The target is a glyoxalase from Pseudomonadota, possibly one domain of the full protein. The binding site runs from a helix through an exposed strand into a proline-containing loop, with histidines from another strand alongside.

Target sequence: MTEARTEARTEPLTLGVHHVGLAVPDLDAAQRFFCDVLGWRVVGEVPDYPAVFVGDGTTMLTLWRVADPAGAVAFDRRRNVGLHHLALAVADAAALATVHAKVALVPGVTIEFAPEPVRPGSPTHHFICTMPGGVRIEFATVNKAPA

Starting nanobody: QVQLVESGGGLVQAGGSLRLSCAASGLTISDYFMAWFRRAPGKEREFVAAISRSGEYKYYADSVKGRFTISRDHAKNTVSLQMNSLRPEDTAVYYCAAILSPERGSPSPTEGRAYWGQGTRVTVSA

Predicted starting complex, target first:
């Protein structure tokens, strides 16, 4: 009888997200948001596109300037098929509050809502903002067991 | 004009207590996510505590949890930080911050805005 063995436990063919590419209208503002505000580093570039690659040691984003920033279609999670938001993990409540205070000072950033639980009683807390250019970025605490 | 003015800092022996106060003018604290940060000599500014606009959620750095309590007084338009069981590593300049952020369910996202005080020095001697 091999029924369960033939159906179960196929390993995923992928190992996770390698990177995410974001199209942005202002490459310098996007780079400053990740590098100057969030402490990410430049890890590559494509000068002729132009594009800049940024990373935090775990996640890499590739930032690509749109061809015509003035004529570009704006980010709109409700009308455009594509990215609804990008969620980045932060270690704990202190990290979440720190990011919140820092991004609130950035030109071109709007805050959708302040830090709160993802649902009542959740140990996971989050907030959502837009990065420069309008892409929705969520920051969420790692869900840790109570001490 | 918006001002945040911290007070209540000083010199205290380890194990002692201090109460910091942040008086706001030009803003109403219930419209803001209110926070305390600190900067120790030679270190980067770090988060200490925060209270949501509604007061329903309070946040603490792990290093101060159980020892520090954030609170606010709407009548005086102040936010306070009660600091108990102080340790030498709590020595820092403490800054009040007011972060304009909506609560979830608000009809419009708000362009982020933050205000900072000048800081009050706390020294905890061994």
């Amino acid at each position: 009888m091999t029924e369960a063995r033939t159906e179960a436990r196929t390993e995923p063919l992928t190992l996770g997200v390698h990177h995410v590419g974001l199209a942005v209208p202002d490459l310098d503002a996007a780079q400053r948001f990740f590098c100057d505000v969030l402490g990410w580093r430049v890890v590559g570039e494509v000068p002729d596109y132009p594009a800049v690659f940024v990373g935090d040691g775990t996640t890499m984003l590739t930032l690509w300037r749109v061809a015509d920033p003035a004529g570009a279609v704006a980010f709109d999670r409700r009308r455009n098929v594509g990215l609804h938001h990008l969620a980045l993990a932060v270690a704990d409540a202190a990290a979440l509050a720190t990011v919140h205070a820092k991004v609130a000072l950035v030109p071109g950033v709007t805050i959708e809502f302040a830090p709160e639980p993802v649902r009542p009683g959740s140990p996971t807390h989050h907030f959502i903002c837009t990065m420069p250019g309008g892409v929705r970025i969520e920051f969420a605490t790692v869900n840790k067991a109570p001490a | 004009q918006v001002q945040l003015v911290e007070s209540g800092g000083g010199l205290v022996q380890a194990g002692g207590s201090l109460r910091l106060s942040c008086a706001a003018s030009g803003l109403t604290i219930s419209d803001y996510f209110m926070a305390w940060f600190r900067r120790a000599p030679g270190k980067e500014r770090e988060f200490v505590a925060a209270i949501s606009r509604s007061g329903e959620y309070k946040y603490y750095a792990d290093s101060v949890k159980g020892r520090f309590t954030i609170s606010r007084d709407h009548a005086k338009n102040t936010v306070s930080l009660q600091m108990n069981s102080l340790r030498p590593e709590d020595t820092a300049v403490y800054y009040c911050a007011a972060i304009l952020s909506p609560e979830r369910g608000s009809p419009s996202p708000t362009e982020g805005r933050a205000y900072w005080g000048q800081g009050t020095r706390v020294t905890v001697s061994a």

The structures and binding effects described here, however plausible, are computed rather than measured. Numbering is sequential along each chain and follows no antibody scheme. Each trial modifies the parent, meaning the best design so far.

## Trial 1

Arg53His, Pro102Gly, Thr110Val | predicted affinity flag: UP. In CDR3, Pro102 rests against target Ile111, Glu112 and Phe113 and makes a backbone hydrogen bond with target Ala114. Gly102 bonds to the target's Ile111 backbone instead, so flexibility may help the loop meet the strand. Binder position 110 keeps its own backbone bond to Ile111, and position 53 has no steady contact either way.

Binder Tyr59 gains a bond to the target's Glu116 backbone, while binder Arg113 loses one to target Ala104. No replacement can be credited alone, and all three carry forward.

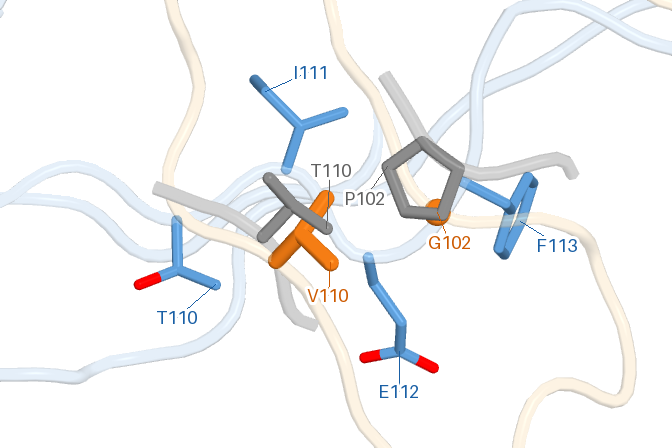
Pro102Gly and Thr110Val beside target Thr110 to Phe113, with old side chains gray, new ones orange and target residues blue. The close-ups each come from a single predicted structure, whose polar contacts are dashed; the text counts only contacts that most of the models share.

## Trial 2

For this binder, combining Tyr59Ser, Arg104Glu and Pro109Thr is predicted to hinder binding severely. No reliable pose emerges. In the parent, Tyr59 holds target Pro115 and His125, Arg104 forms a salt bridge with target Glu116, and Pro109 touches target Thr110 and Glu112. Losing the ring and reversing the charge could both be costly. The parent stays.

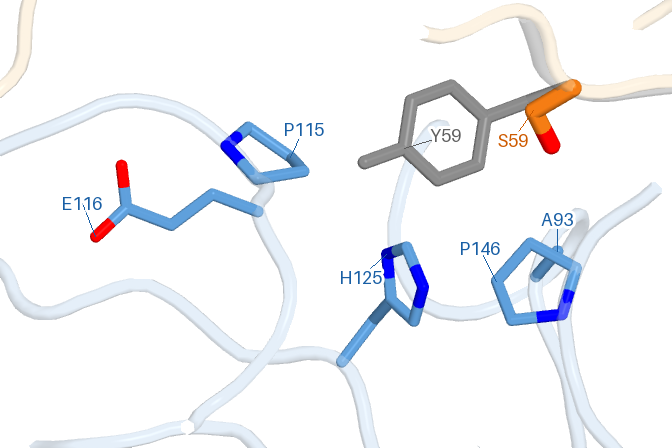
Tyr59Ser laid onto the parent's pose, near target Pro115, Glu116 and His125.

## Trial 3

Arg104Leu in the binder: predicted to bind far more poorly than the parent. Besides pairing with target Glu116, the arginine lies against target Phe113 and hydrogen-bonds to target His126. Leucine offers only hydrophobic surface, and the variant cannot be placed confidently, which suggests that the polar contacts matter. Arg104 stays.

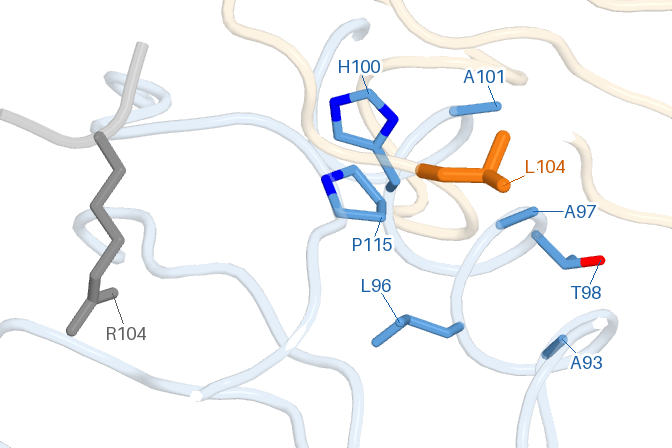
Arg104Leu overlaid on the parent's pose, with target Ala97, His100 and Pro115 among the residues drawn.

## Trial 4

Judged against the parent, Leu100Ile with Gly112Glu confers greatly diminished predicted binding. Binder Leu100 only grazes target Ile111, whereas binder Gly112 shares a backbone hydrogen bond with target Val109. Glutamate may crowd that close approach, but there is no dependable pose to check, and the isoleucine could contribute. Neither is kept.

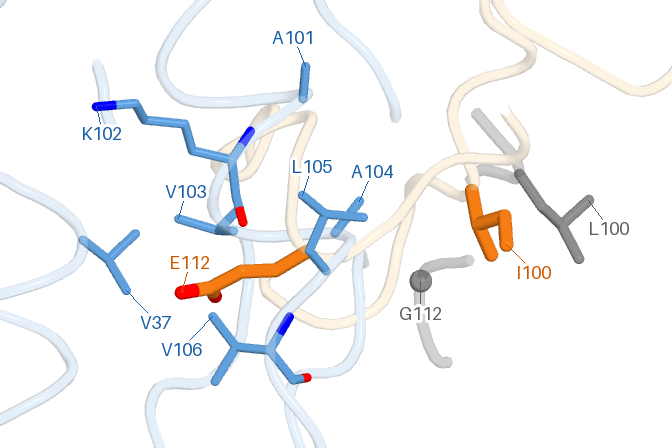
Gly112Glu and Leu100Ile laid onto the parent's pose, with target Ala101 to Val106.

## Trial 5

The Tyr59Ser replacement alone sharply reduces predicted affinity. This CDR2 tyrosine packs against target Pro115 and His125, and hydrogen-bonds to His125 and the backbones of Pro115 and Glu116. Serine keeps a hydroxyl but is probably too short to reach these partners, and no trustworthy pose results. Tyr59 stays.

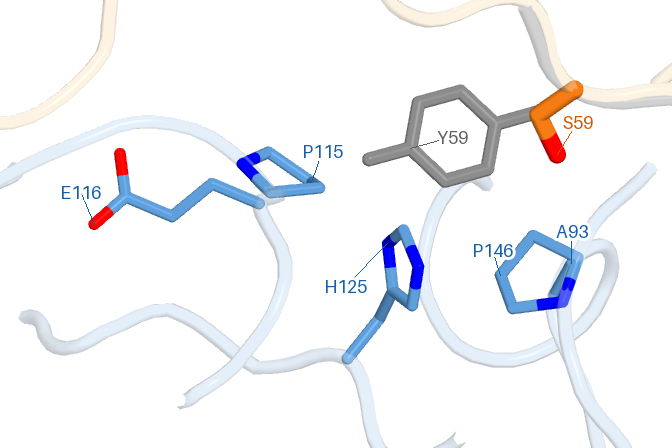
Tyr59Ser superimposed on the parent's pose, with target Ala93, Pro115, Glu116 and His125.

## Trial 6

When Gly102Met and Gly112Pro are introduced, the modelled complex is much weaker. The parent's glycines bond to the backbones of target Ile111 and Val109, respectively. Methionine adds bulk, while proline restricts the backbone and removes its amide hydrogen. Either could disrupt the pairing, though the variant's pose is unresolved. Both are dropped.

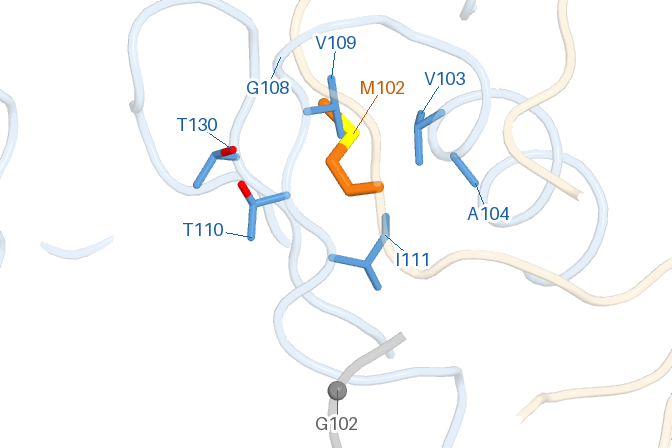
Gly102Met laid onto the parent's pose, with target Val109, Thr110 and Ile111.

## Trial 7

Arg104Ile | predicted affinity flag: DOWN, by a wide margin. Like leucine, isoleucine yields no credible pose and cannot replace the bonds to target Glu116 and His126. The two results suggest that this position needs arginine's reach and charged tip. The parent stands.

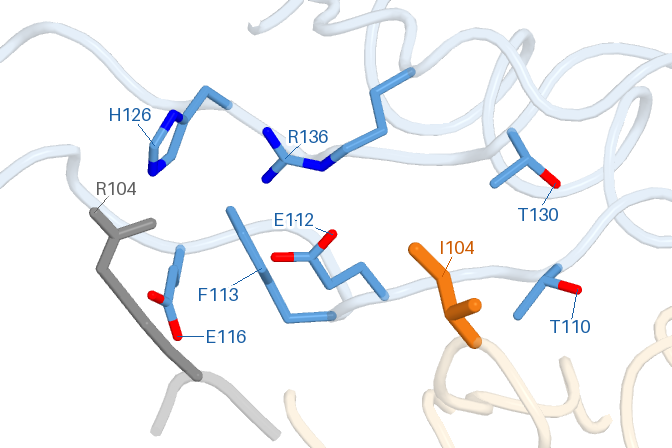
Arg104Ile overlaid on the parent's pose, with target Phe113, Glu116 and His126.

## Trial 8

For this binder, Phe33Trp, Val110Thr and Gly112Ser together are expected to hinder binding greatly. In the parent, Phe33 of CDR1 sits against target His100, Ala114 and Pro115, while positions 110 and 112 bond to the target backbone. The variant has no settled pose. Threonine already supports its bond in the starting design, so crowding by tryptophan or serine seems the likelier cause. None is kept.

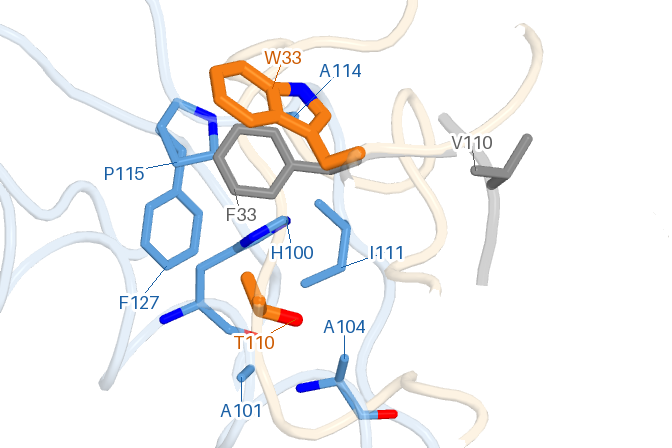
Phe33Trp and Val110Thr laid onto the parent's pose, with target His100, Ile111, Ala114 and Pro115.

## Trial 9

Phe33Met and Gly112Asn in the binder: predicted to bind more poorly than the parent. Met33 still touches target His100 and Pro115 but not Ala114, and Asn112 loses the bond to target Val109. Binder Phe37 also leaves target Thr98, while binder Tyr59 and Ser101 lose hydrogen bonds to target Glu116 and His100, respectively. The pair appears to loosen the wider interface and is dropped.

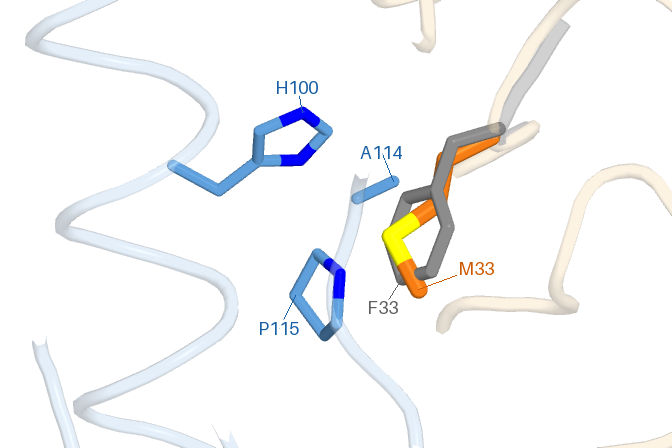
Phe33Met beside target His100, Ala114 and Pro115.

## Trial 10

Judged against the parent, Lys58Thr with Ala114Val confers improved predicted binding. Binder Ala114 touches only Leu105 on the target helix, whereas valine also reaches Ala104. Binder position 58 has no steady contact before or after, and binder Phe37 loses touch with target Thr98. Fuller hydrophobic packing by valine is a plausible explanation, though it is not tested alone. Both replacements carry forward.

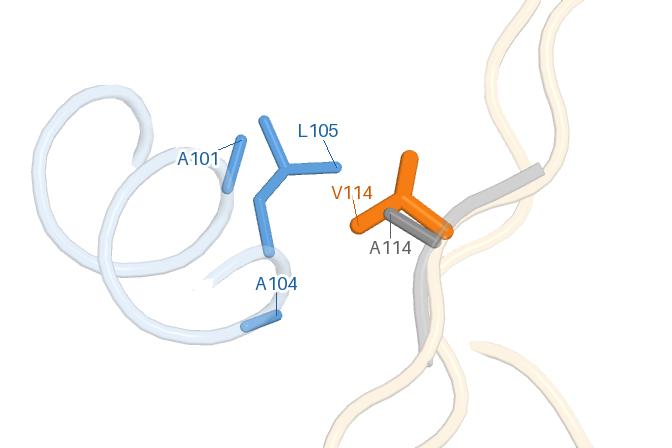
Ala114Val beside target Ala101, Ala104 and Leu105.

## Trial 11

The Glu103Lys and Gly112Ala replacements are together about neutral for predicted affinity. Binder position 103 only brushes target Glu112 and Phe113 with either charge. Ala112 keeps the backbone bond to target Val109 and adds packing against target Ala104 and Ile111, while binder Pro109 gains contact with target Thr110. A methyl group appears to fit, but the pair brings no net gain and the parent stays.

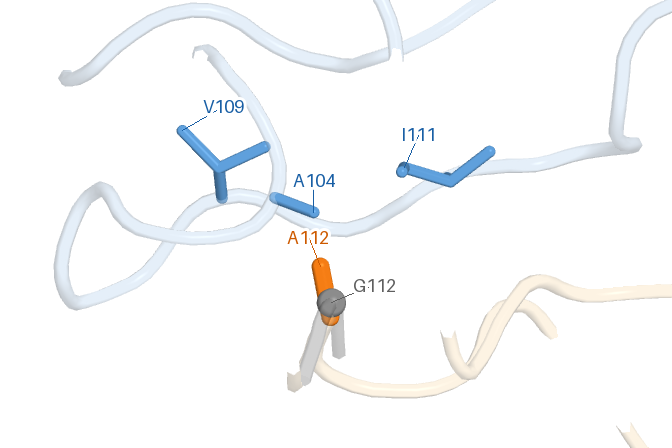
Gly112Ala beside target Ala104, Val109 and Ile111.

## Trial 12

When Pro107Ser is introduced, the modelled complex is tighter. Neither residue at this CDR3 position touches the target steadily, so the contacts do not explain the gain. Releasing proline's backbone constraint may let the loop settle more easily. Ser107 carries forward.

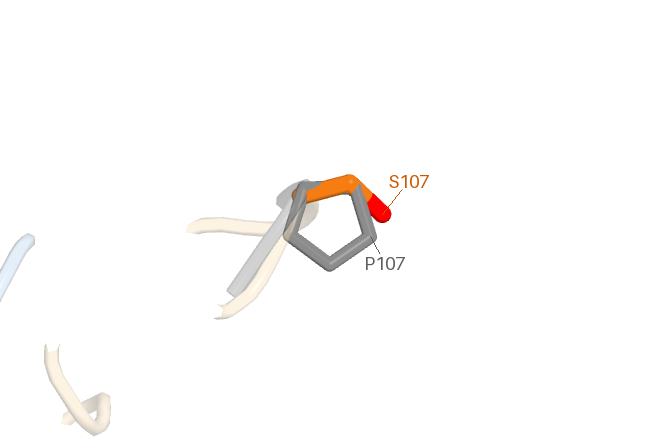
Pro107Ser, with no target residue close enough to draw.

## Trial 13

Gly102Lys, Glu103Ala, Val110Ile | predicted affinity flag: DOWN, steeply. Binder positions 102 and 110 both lose their backbone bonds to target Ile111 and now only skim the strand. Ala103 gives up an already marginal contact. The larger side chains at 102 and 110 may hold the backbones apart. The parent is unchanged.

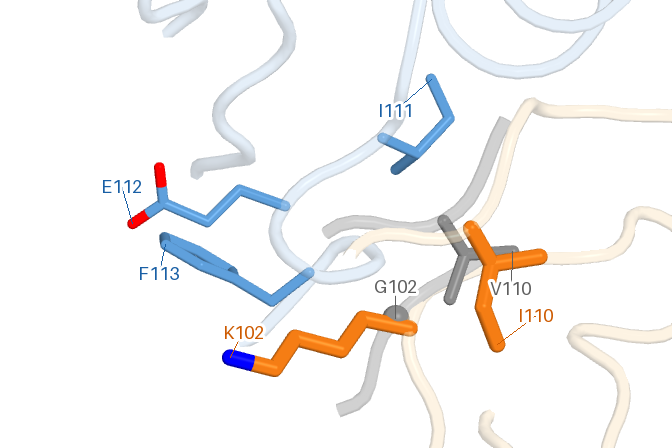
Gly102Lys and Val110Ile beside target Ile111, Glu112 and Phe113.

## Trial 14

For this binder, Ser101His, Gly102Met and Glu111Trp are predicted to hinder binding severely. The parent's Ser101 hydrogen-bonds to target His100 and nestles against target Ile111 and Ala114, while its Glu111 lightly touches target Gly108 to Thr110. Added bulk at 101 and 102 could disturb both that fit and the glycine's backbone bond, but the pose is too uncertain to tell. All three are dropped.

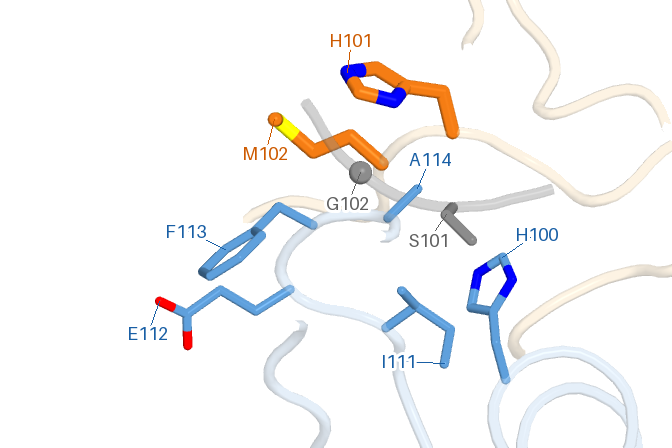
Ser101His and Gly102Met with target His100 and Ile111 to Ala114.

## Trial 15

Phe33Trp and Gly112Met in the binder: expected to bind far more poorly than the parent. No convincing pose forms. As in trial 8, the ring facing target His100 and Pro115 grows together with the residue bonded to target Val109, so possible crowding at the two sites cannot be separated. The parent stays.

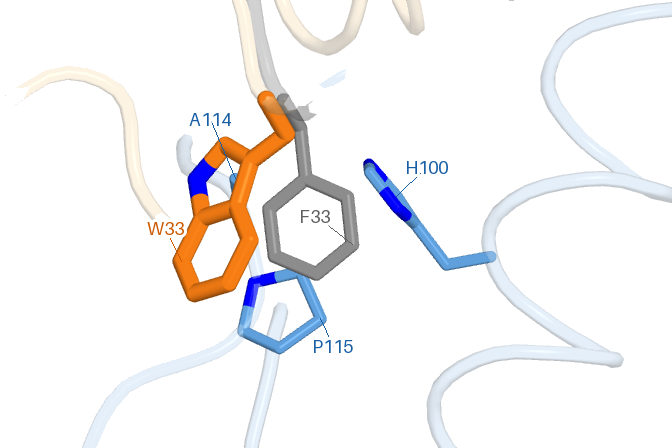
Phe33Trp laid onto the parent's pose, with target His100, Ala114 and Pro115.

## Trial 16

Judged against the parent, Glu111Gln with Gly112Trp confers greatly diminished predicted binding. Trp112 leans on target Thr110 in place of the bond to Val109, Gln111 has no steady contact, and the pose shifts. Binder Tyr57, Ser101 and Trp116 gain packing against target His125, Phe113 and Leu105, respectively. However, Ser101 loses its bond to target His100 and its contact with target Ala114, and binder Arg104 no longer packs against target Glu116. The new contacts apparently do not compensate, and neither replacement is kept.

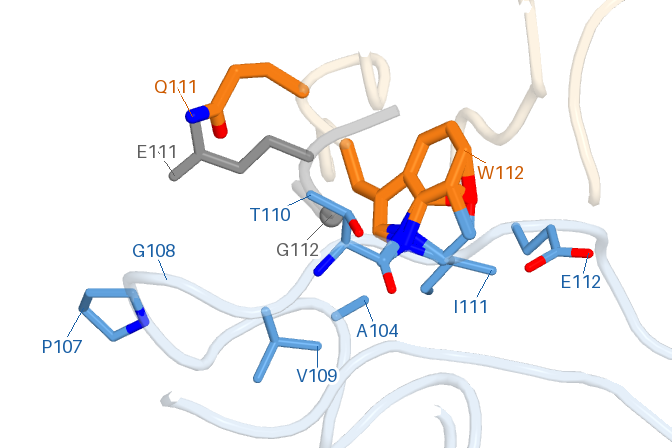
Gly112Trp and Glu111Gln with target Ala104 and Pro107 to Glu112.

## Final design

The best design comes from trial 12 and carries Arg53His, Lys58Thr, Pro102Gly, Pro107Ser, Thr110Val and Ala114Val. Its predicted binding is far better than that of the start, with moderate confidence in the modelled interface.

Final sequence: QVQLVESGGGLVQAGGSLRLSCAASGLTISDYFMAWFRRAPGKEREFVAAISHSGEYTYYADSVKGRFTISRDHAKNTVSLQMNSLRPEDTAVYYCAAILSGERGSSSPVEGRVYWGQGTRVTVSA

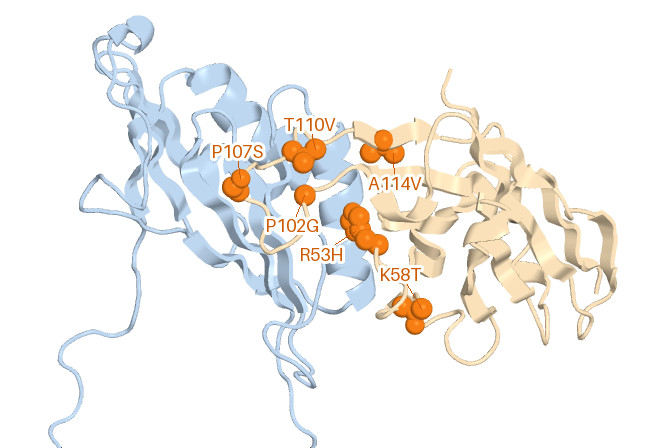
The whole final complex, with the target pale blue, the binder pale orange and side chains that differ from the start as orange spheres.

## What this target wants

The predictions favor two binder anchors, each supported by single replacements. Tyr59 supplies a ring and hydroxyl for target Pro115, Glu116 and His125. Arg104 supplies a long, positive side chain for target Phe113, Glu116 and His126.

They also favor a CDR3 that lies backbone to backbone with target Val109 and Ile111, using glycine at 102, valine at 110 and glycine or alanine at 112. Small, polar Ser101 suits target His100, and serine is preferred to proline at binder position 107. Binder Phe33, Phe37, Phe47, Ile99 and Val114 cover the target helix with hydrophobic side chains, though positions 37, 47 and 99 are never varied.

The predictions argue against serine at binder position 59 and against aliphatic or acidic residues at 104. Less directly, because those replacements come in groups, they disfavor bulk at 101 and 102, anything larger than alanine at 112, and tryptophan or methionine at 33.